The starting design is an antibody Fv, with heavy (HC) and light (LC) variable domains, that sits against a largely helical face of a Fic family protein from Bacillales. All structures and binding effects here are model predictions, and experiments might show otherwise.

Target: MESCATEIFEEMNKENTWSTKAIAVERLSYYKAELNLLHPFREGNGRTIRIFIQYLAKKKGYYWDYTKLESSIYLKAMKLSIYDTSLLQQIFENTLAQKTF

Starting design: VH: QVQLVQSGAEVKKPGASVKVSCKASGYTFTTYVISWVRQAPGQGIEWMGWINPKNGKTNYAQKVQGRVTMTTDRSTSTAYMDLRSLRSDDTAVYYCARSNGARALGDLPARNLAVWGQGTTVTVSS VL: DVVMTQSPLSLPVTLGQPASISCRSSQSLVTSDGIIMLNWFQQRPGQSPRRLIYKDFNRVSGVPDRFSGSGSGTDFTLKISRVEAEDVGFYYCMQDLYSPVTFGGGTKVEIK

Predicted complex (target, then binder):
Amino acid sequence: MESCATEIFEEMNKENTWSTKAIAVERLSYYKAELNLLHPFREGNGRTIRIFIQYLAKKKGYYWDYTKLESSIYLKAMKLSIYDTSLLQQIFENTLAQKTF
Amino acid sequence: QVQLVQSGAEVKKPGASVKVSCKASGYTFTTYVISWVRQAPGQGIEWMGWINPKNGKTNYAQKVQGRVTMTTDRSTSTAYMDLRSLRSDDTAVYYCARSNGARALGDLPARNLAVWGQGTTVTVSS
Amino acid sequence: DVVMTQSPLSLPVTLGQPASISCRSSQSLVTSDGIIMLNWFQQRPGQSPRRLIYKDFNRVSGVPDRFSGSGSGTDFTLKISRVEAEDVGFYYCMQDLYSPVTFGGGTKVEIK
């Protein structure tokens, strides 16, 4: 259990540059789904994963504004995400922005 | 734009082998598994298996187990399906398809077929 | 293997009229957490299949809202509210809960 979560966090640390929003959407959807499947945190797992995803996006030059989402749509996307990330990818497409300088 | 672009049509004799390529673009190749399916003329769609480009793990449909090898080349973002000992009933259009799902623990990765290649016609005739 | 049975095999329709395609599975397609693992694909003449509807009847982004899915357990329906000329082709249901994934035999939609 811990070693599987360690592998995902190591992959995050080795993550390449995200040159397009489409790549960012795909990578964030992947990590959010994988972490949700692994349940690496006991309490507040959803909040903790959300914080990590926001941190990773920020490190890669993106801003994730999940406050634009209705919670029911987000919960549905997370429920589906281990089987199919298509709804989660649509959510990131609509809520992720590349940071401007 | 996510794209899967497959190699061109092949004509083969029974007993030969065929290797179909599937070049992926528009996403990070190692993120999702690539499945292969086929569609014989006038027939339905048959799943053949998947490969995980991150670690090379495969799962083959029982009907083609022993005759199929699926591989990837991460440097070219290309998946390959090699089908050996061809028979006339292997005549079909072969498709690669990408999943949009979590790579589940162990041998149970997501099996959805979210994005498809254009298909590769393989004809096996004597 | 899970058997997916579609009906009708051929569905001639009039432009602008609704169309309905049935799919039945030999086993329930509902996960323990309540997700319906049923998908619908469209294959236009000369093209590869494309996904229209996925798990829990979600429409793929960019698919027109005239396409919708419904059903329960083992009985599923794809509806086209108003058929257009571009909707001609084959439609397949597919389950991806059980290995191997299996498809229905297809339904040919054609204009009368």

Numbering is sequential along each chain, and residues without HC or LC belong to the target. CDR-H1 lies against E26, R27 and Y30, while CDR-H3 reaches from Y30 and E34 to the stretch from I82 to S86. The light chain packs around Y83, and LC R51 and LC K55 form salt bridges with D84.

## Mutant 1

Would one expect HC A102Y + HC R103N to bind less well than the starting design? Yes, far weaker binding is predicted, with no reliable pose. In CDR-H3, HC A102 nestles against A33 and I82, and HC R103 hydrogen-bonds to Y30. A rigid ring may fit poorly, or asparagine may fall short.

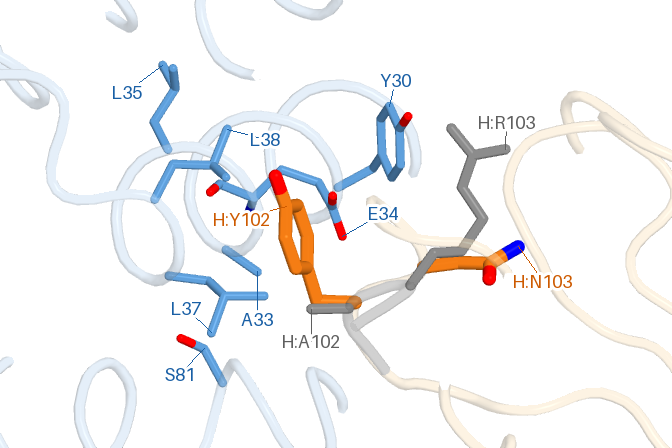
HC A102Y + HC R103N laid onto the earlier pose near Y30, A33 and E34, with old side chains gray, new ones orange and target residues blue. Each close-up shows one of several predicted models, with close polar atoms joined by dashes; a bond that most other predictions lack is treated as absent in the text.

## Mutant 2

Is HC T31H + HC A102R predicted to bind more strongly or weakly than the running best? Neither; it is about on par. HC R102 gains a salt bridge with E34 but loses the backbone hydrogen bond to I82. In CDR-H1, HC H31 keeps R27 but releases E26 and Y30. Gains and losses may cancel.

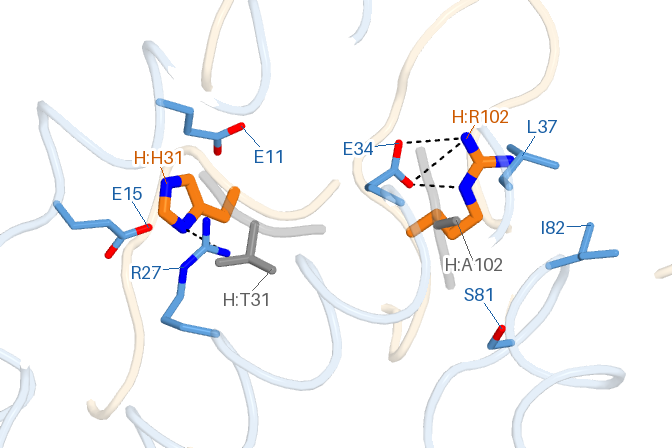
HC T31H + HC A102R near R27, E34 and I82.

## Mutant 3

What happens to predicted binding with HC Y32T + HC N112M? It drops sharply, and no dependable pose emerges. Threonine is probably too short to replace HC Y32 against E26, and methionine cannot supply the hydrogen bond from HC N112, in CDR-H3, to Y83's backbone.

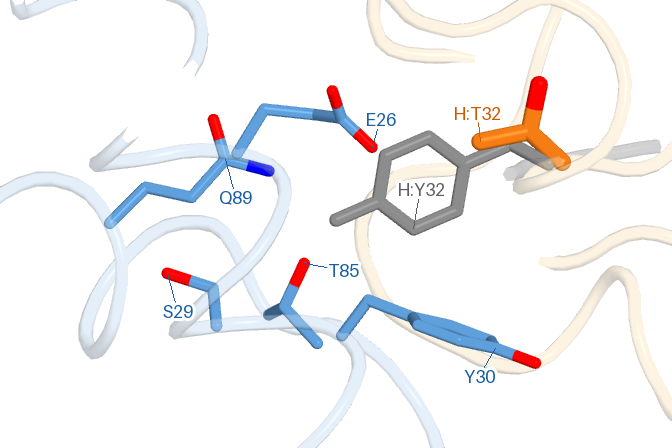
HC Y32T laid onto the earlier pose near E26 and Y30.

## Mutant 4

How is HC R103W + HC N112K expected to fare? Far worse, with its placement uncertain. Both residues originally hydrogen-bond to the target, at Y30 and Y83 respectively, and a bulky indole or long lysine may disturb that geometry.

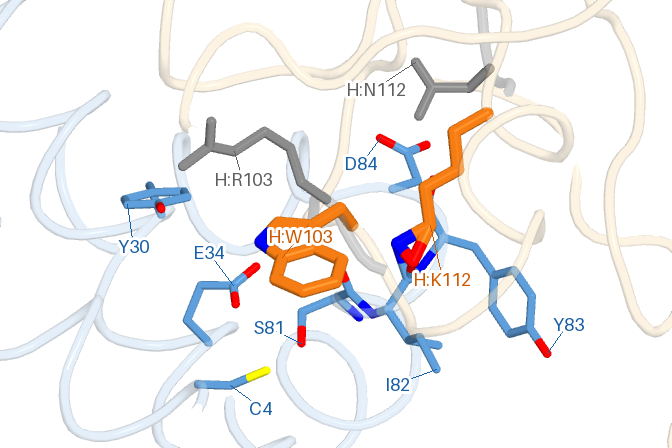
HC R103W + HC N112K near Y30, E34 and Y83.

## Mutant 5

Is HC T28A + LC I35Y expected to bind less well than the running best? Yes, weaker binding is predicted. HC A28 still rests on R27. In CDR-L1, LC Y35 keeps isoleucine's contacts with K79 and L80 but loses Y83, suggesting that a branched aliphatic side chain fits better.

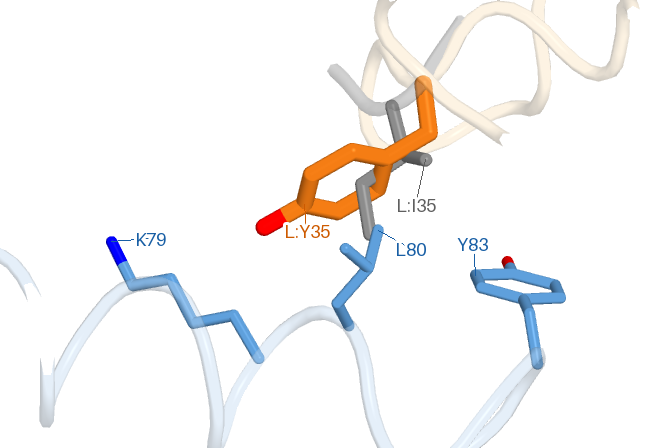
LC I35Y near K79, L80 and Y83.

## Mutant 6

Is HC Y27R + HC N112K a stronger or weaker predicted binder? Much weaker, with no settled pose. HC Y27 originally lies against E26, where arginine might seem welcome. Every mutant replacing HC N112 loses its pose, which implicates that asparagine, although each also carries another mutation.

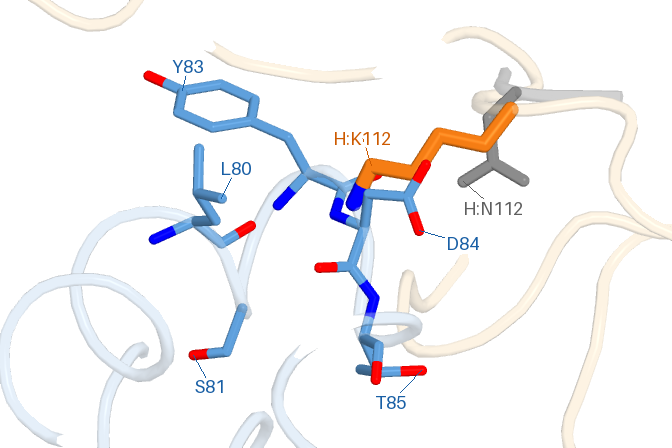
HC N112K laid onto the earlier pose near Y83 and D84.

## Mutant 7

What happens to predicted binding with HC A102S + LC S61G? It likely stays put. Serine is small enough to retain alanine's packing and backbone bond with I82, though A33 is released. Glycine in CDR-L2 gives up most contact with Q90, apparently at little cost.

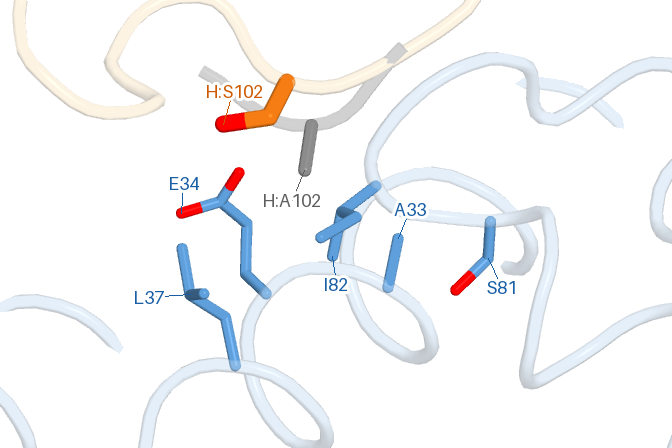
HC A102S near A33 and I82.

## Mutant 8

How does HC G101K + LC D56S compare with the running best? It is predicted to fare far worse and finds no convincing pose. HC G101 only grazes the stretch from S81 to T85, and LC D56 only brushes K76 and L80. These faint contacts do not explain the drop.

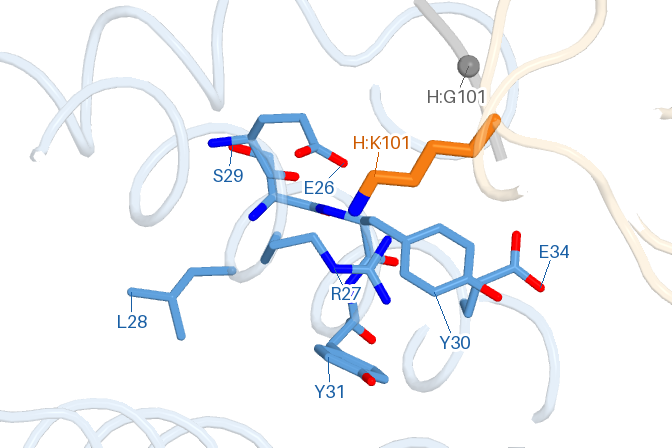
HC G101K laid onto the earlier pose, with E26, Y30 and E34 drawn.

## Mutant 9

Would one expect HC G101D + LC T31D to bind less well? No, comparable binding is predicted. HC D101 packs against Y83, so this position can accept a side chain. LC D31 adds a hydrogen bond to Y83 while keeping threonine's packing, but HC N112 stops packing against D84.

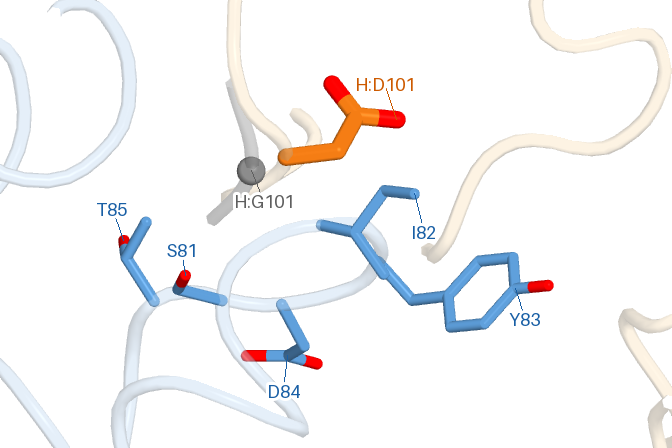
HC G101D near I82, Y83 and D84.

## Mutant 10

Is HC L105F + LC Y54H expected to be stronger or weaker? Neither; it is roughly level. HC F105, like leucine, scarcely reaches L37. In the framework, LC H54 preserves ring packing against S86 and L87 but loses tyrosine's bond to L87's backbone, which seems dispensable.

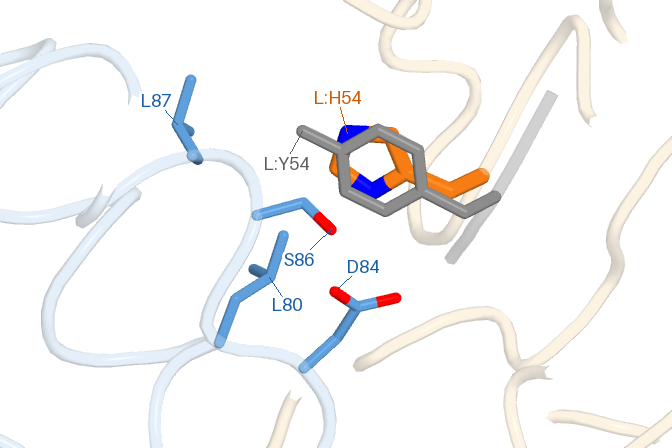
LC Y54H near S86 and L87.

## Mutant 11

What happens to predicted binding with HC T31K + LC M37W? It likely falls steeply, and the pose becomes unreliable. Lysine puts positive charge where threonine hydrogen-bonds to R27, and tryptophan may crowd Y83 where flexible methionine fits. Either could be responsible.

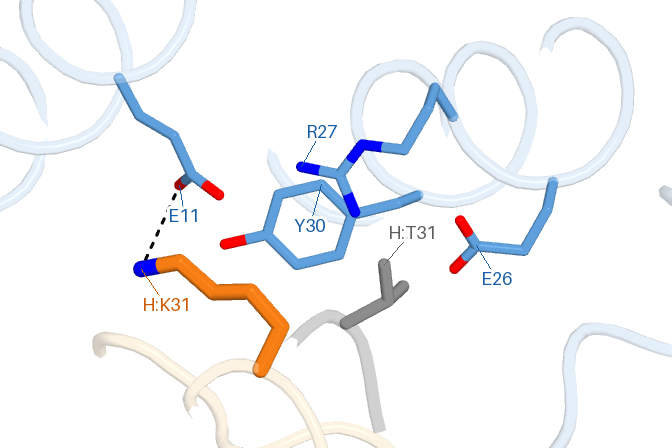
HC T31K near E26, R27 and Y30.

## Mutant 12

How is HC T31S + HC A104R expected to fare? Better, and it becomes the running best. HC A104 hardly touches L37, whereas arginine forms salt bridges with E7, E11 and E34, packs against I8 and hydrogen-bonds to Y30. HC S31 keeps R27 and Y30 but releases E26, which now bonds to HC Y32. Charge pairing is the likeliest explanation, though neither mutation is tested alone.

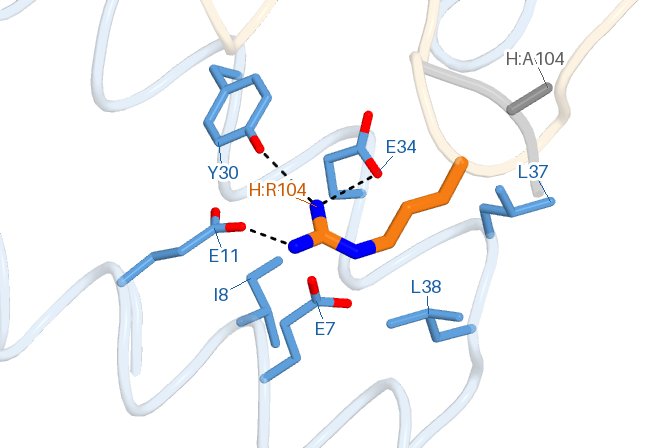
HC A104R near E7, E11, Y30 and E34.

## Mutant 13

Would one expect HC S31T + HC R103K to bind less well than the running best? Yes, weaker binding is predicted. Threonine matches serine's contacts. Lysine keeps the backbone bond to E34 but loses arginine's links to E11 and Y30, and neighboring HC R104 loses both partners too. The mutations may unsettle this whole polar network.

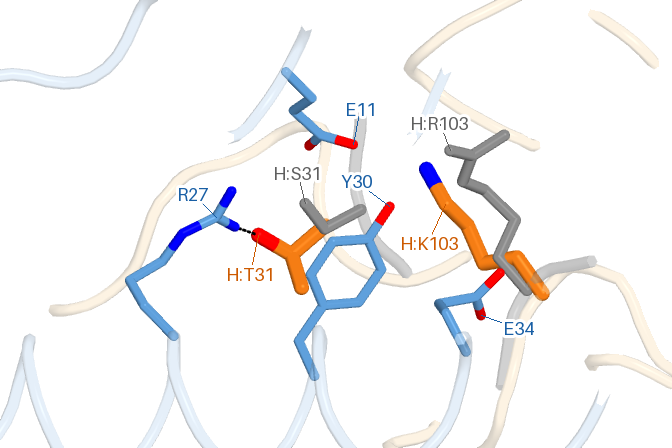
HC S31T + HC R103K near E11, R27, Y30 and E34.

## Mutant 14

Is LC I35D + LC M37I a stronger or weaker predicted binder? Much weaker. LC I37 still rests on Y83, but LC D35 loses isoleucine's packing against K79, L80 and Y83. Despite the nearby lysine, this patch seems to favor a nonpolar partner.

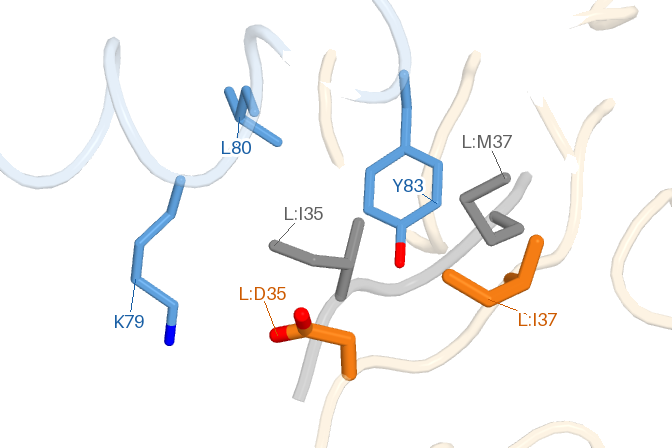
LC I35D + LC M37I near K79, L80 and Y83.

## Mutant 15

What happens to predicted binding with HC N52D + LC S32K? It likely goes up, making this the running best. Neither position, in CDR-H2 and CDR-L1 respectively, touches the target steadily before or after. HC R103 even loses its E11 and Y30 links, so the contacts leave the gain unexplained.

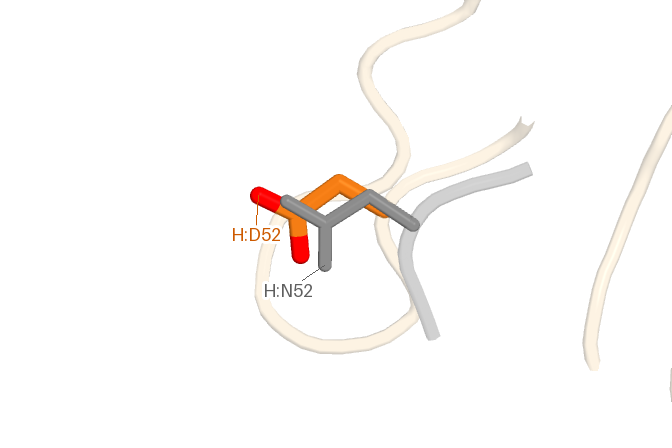
HC N52D, with no target residue close enough to draw.

## Mutant 16

How is LC D33N + LC N58D expected to fare? About equally, so the running best stands. LC N33, like aspartate, only skims K79. In CDR-L2, LC D58 trades a faint touch on L80 for a salt bridge with K76, perhaps too exposed to water to add much.

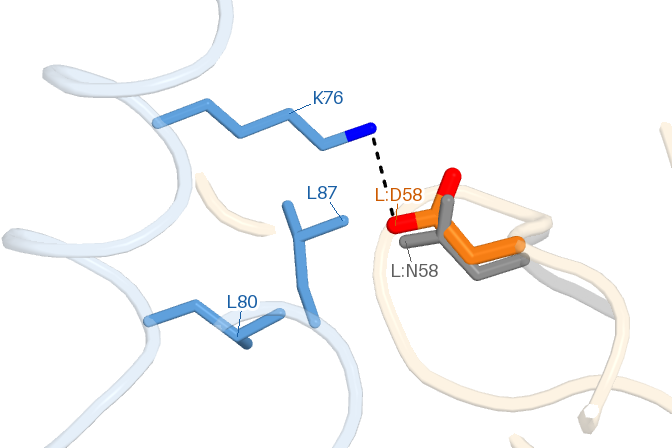
LC N58D near K76 and L80.

## What the predictions favor

The best design overall carries HC T31S + HC N52D + HC A104R + LC S32K. It is predicted to bind better than the start, with a confidently modelled interface.

Final design: VH: QVQLVQSGAEVKKPGASVKVSCKASGYTFTSYVISWVRQAPGQGIEWMGWIDPKNGKTNYAQKVQGRVTMTTDRSTSTAYMDLRSLRSDDTAVYYCARSNGARRLGDLPARNLAVWGQGTTVTVSS VL: DVVMTQSPLSLPVTLGQPASISCRSSQSLVTKDGIIMLNWFQQRPGQSPRRLIYKDFNRVSGVPDRFSGSGSGTDFTLKISRVEAEDVGFYYCMQDLYSPVTFGGGTKVEIK

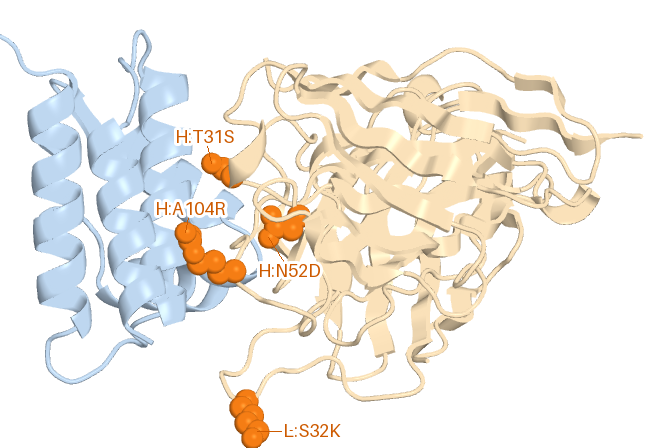
The final complex, with the target pale blue, the binder pale orange and side chains that differ from the start as orange spheres.

Because mutations come in pairs, lessons about single positions are inferences. The predictions favor arginine at HC 104, facing E7, E11 and E34, and a small hydroxyl side chain at HC 31, facing R27 and Y30. HC Y32 supplies a ring and a hydrogen bond at E26. Arginine remains the safest choice at HC 103, while HC 102 accepts alanine, serine or arginine beside I82.

Around Y83 and D84, the predictions favor nonpolar packing from LC I35 and LC M37, hydrogen bonds from HC N100 and HC N112, and positive charge from LC R51 and LC K55. They argue against replacing HC N112 or LC I35, placing large rings at HC 102, HC 103 or LC 37, and putting lysine at HC 31 or HC 101.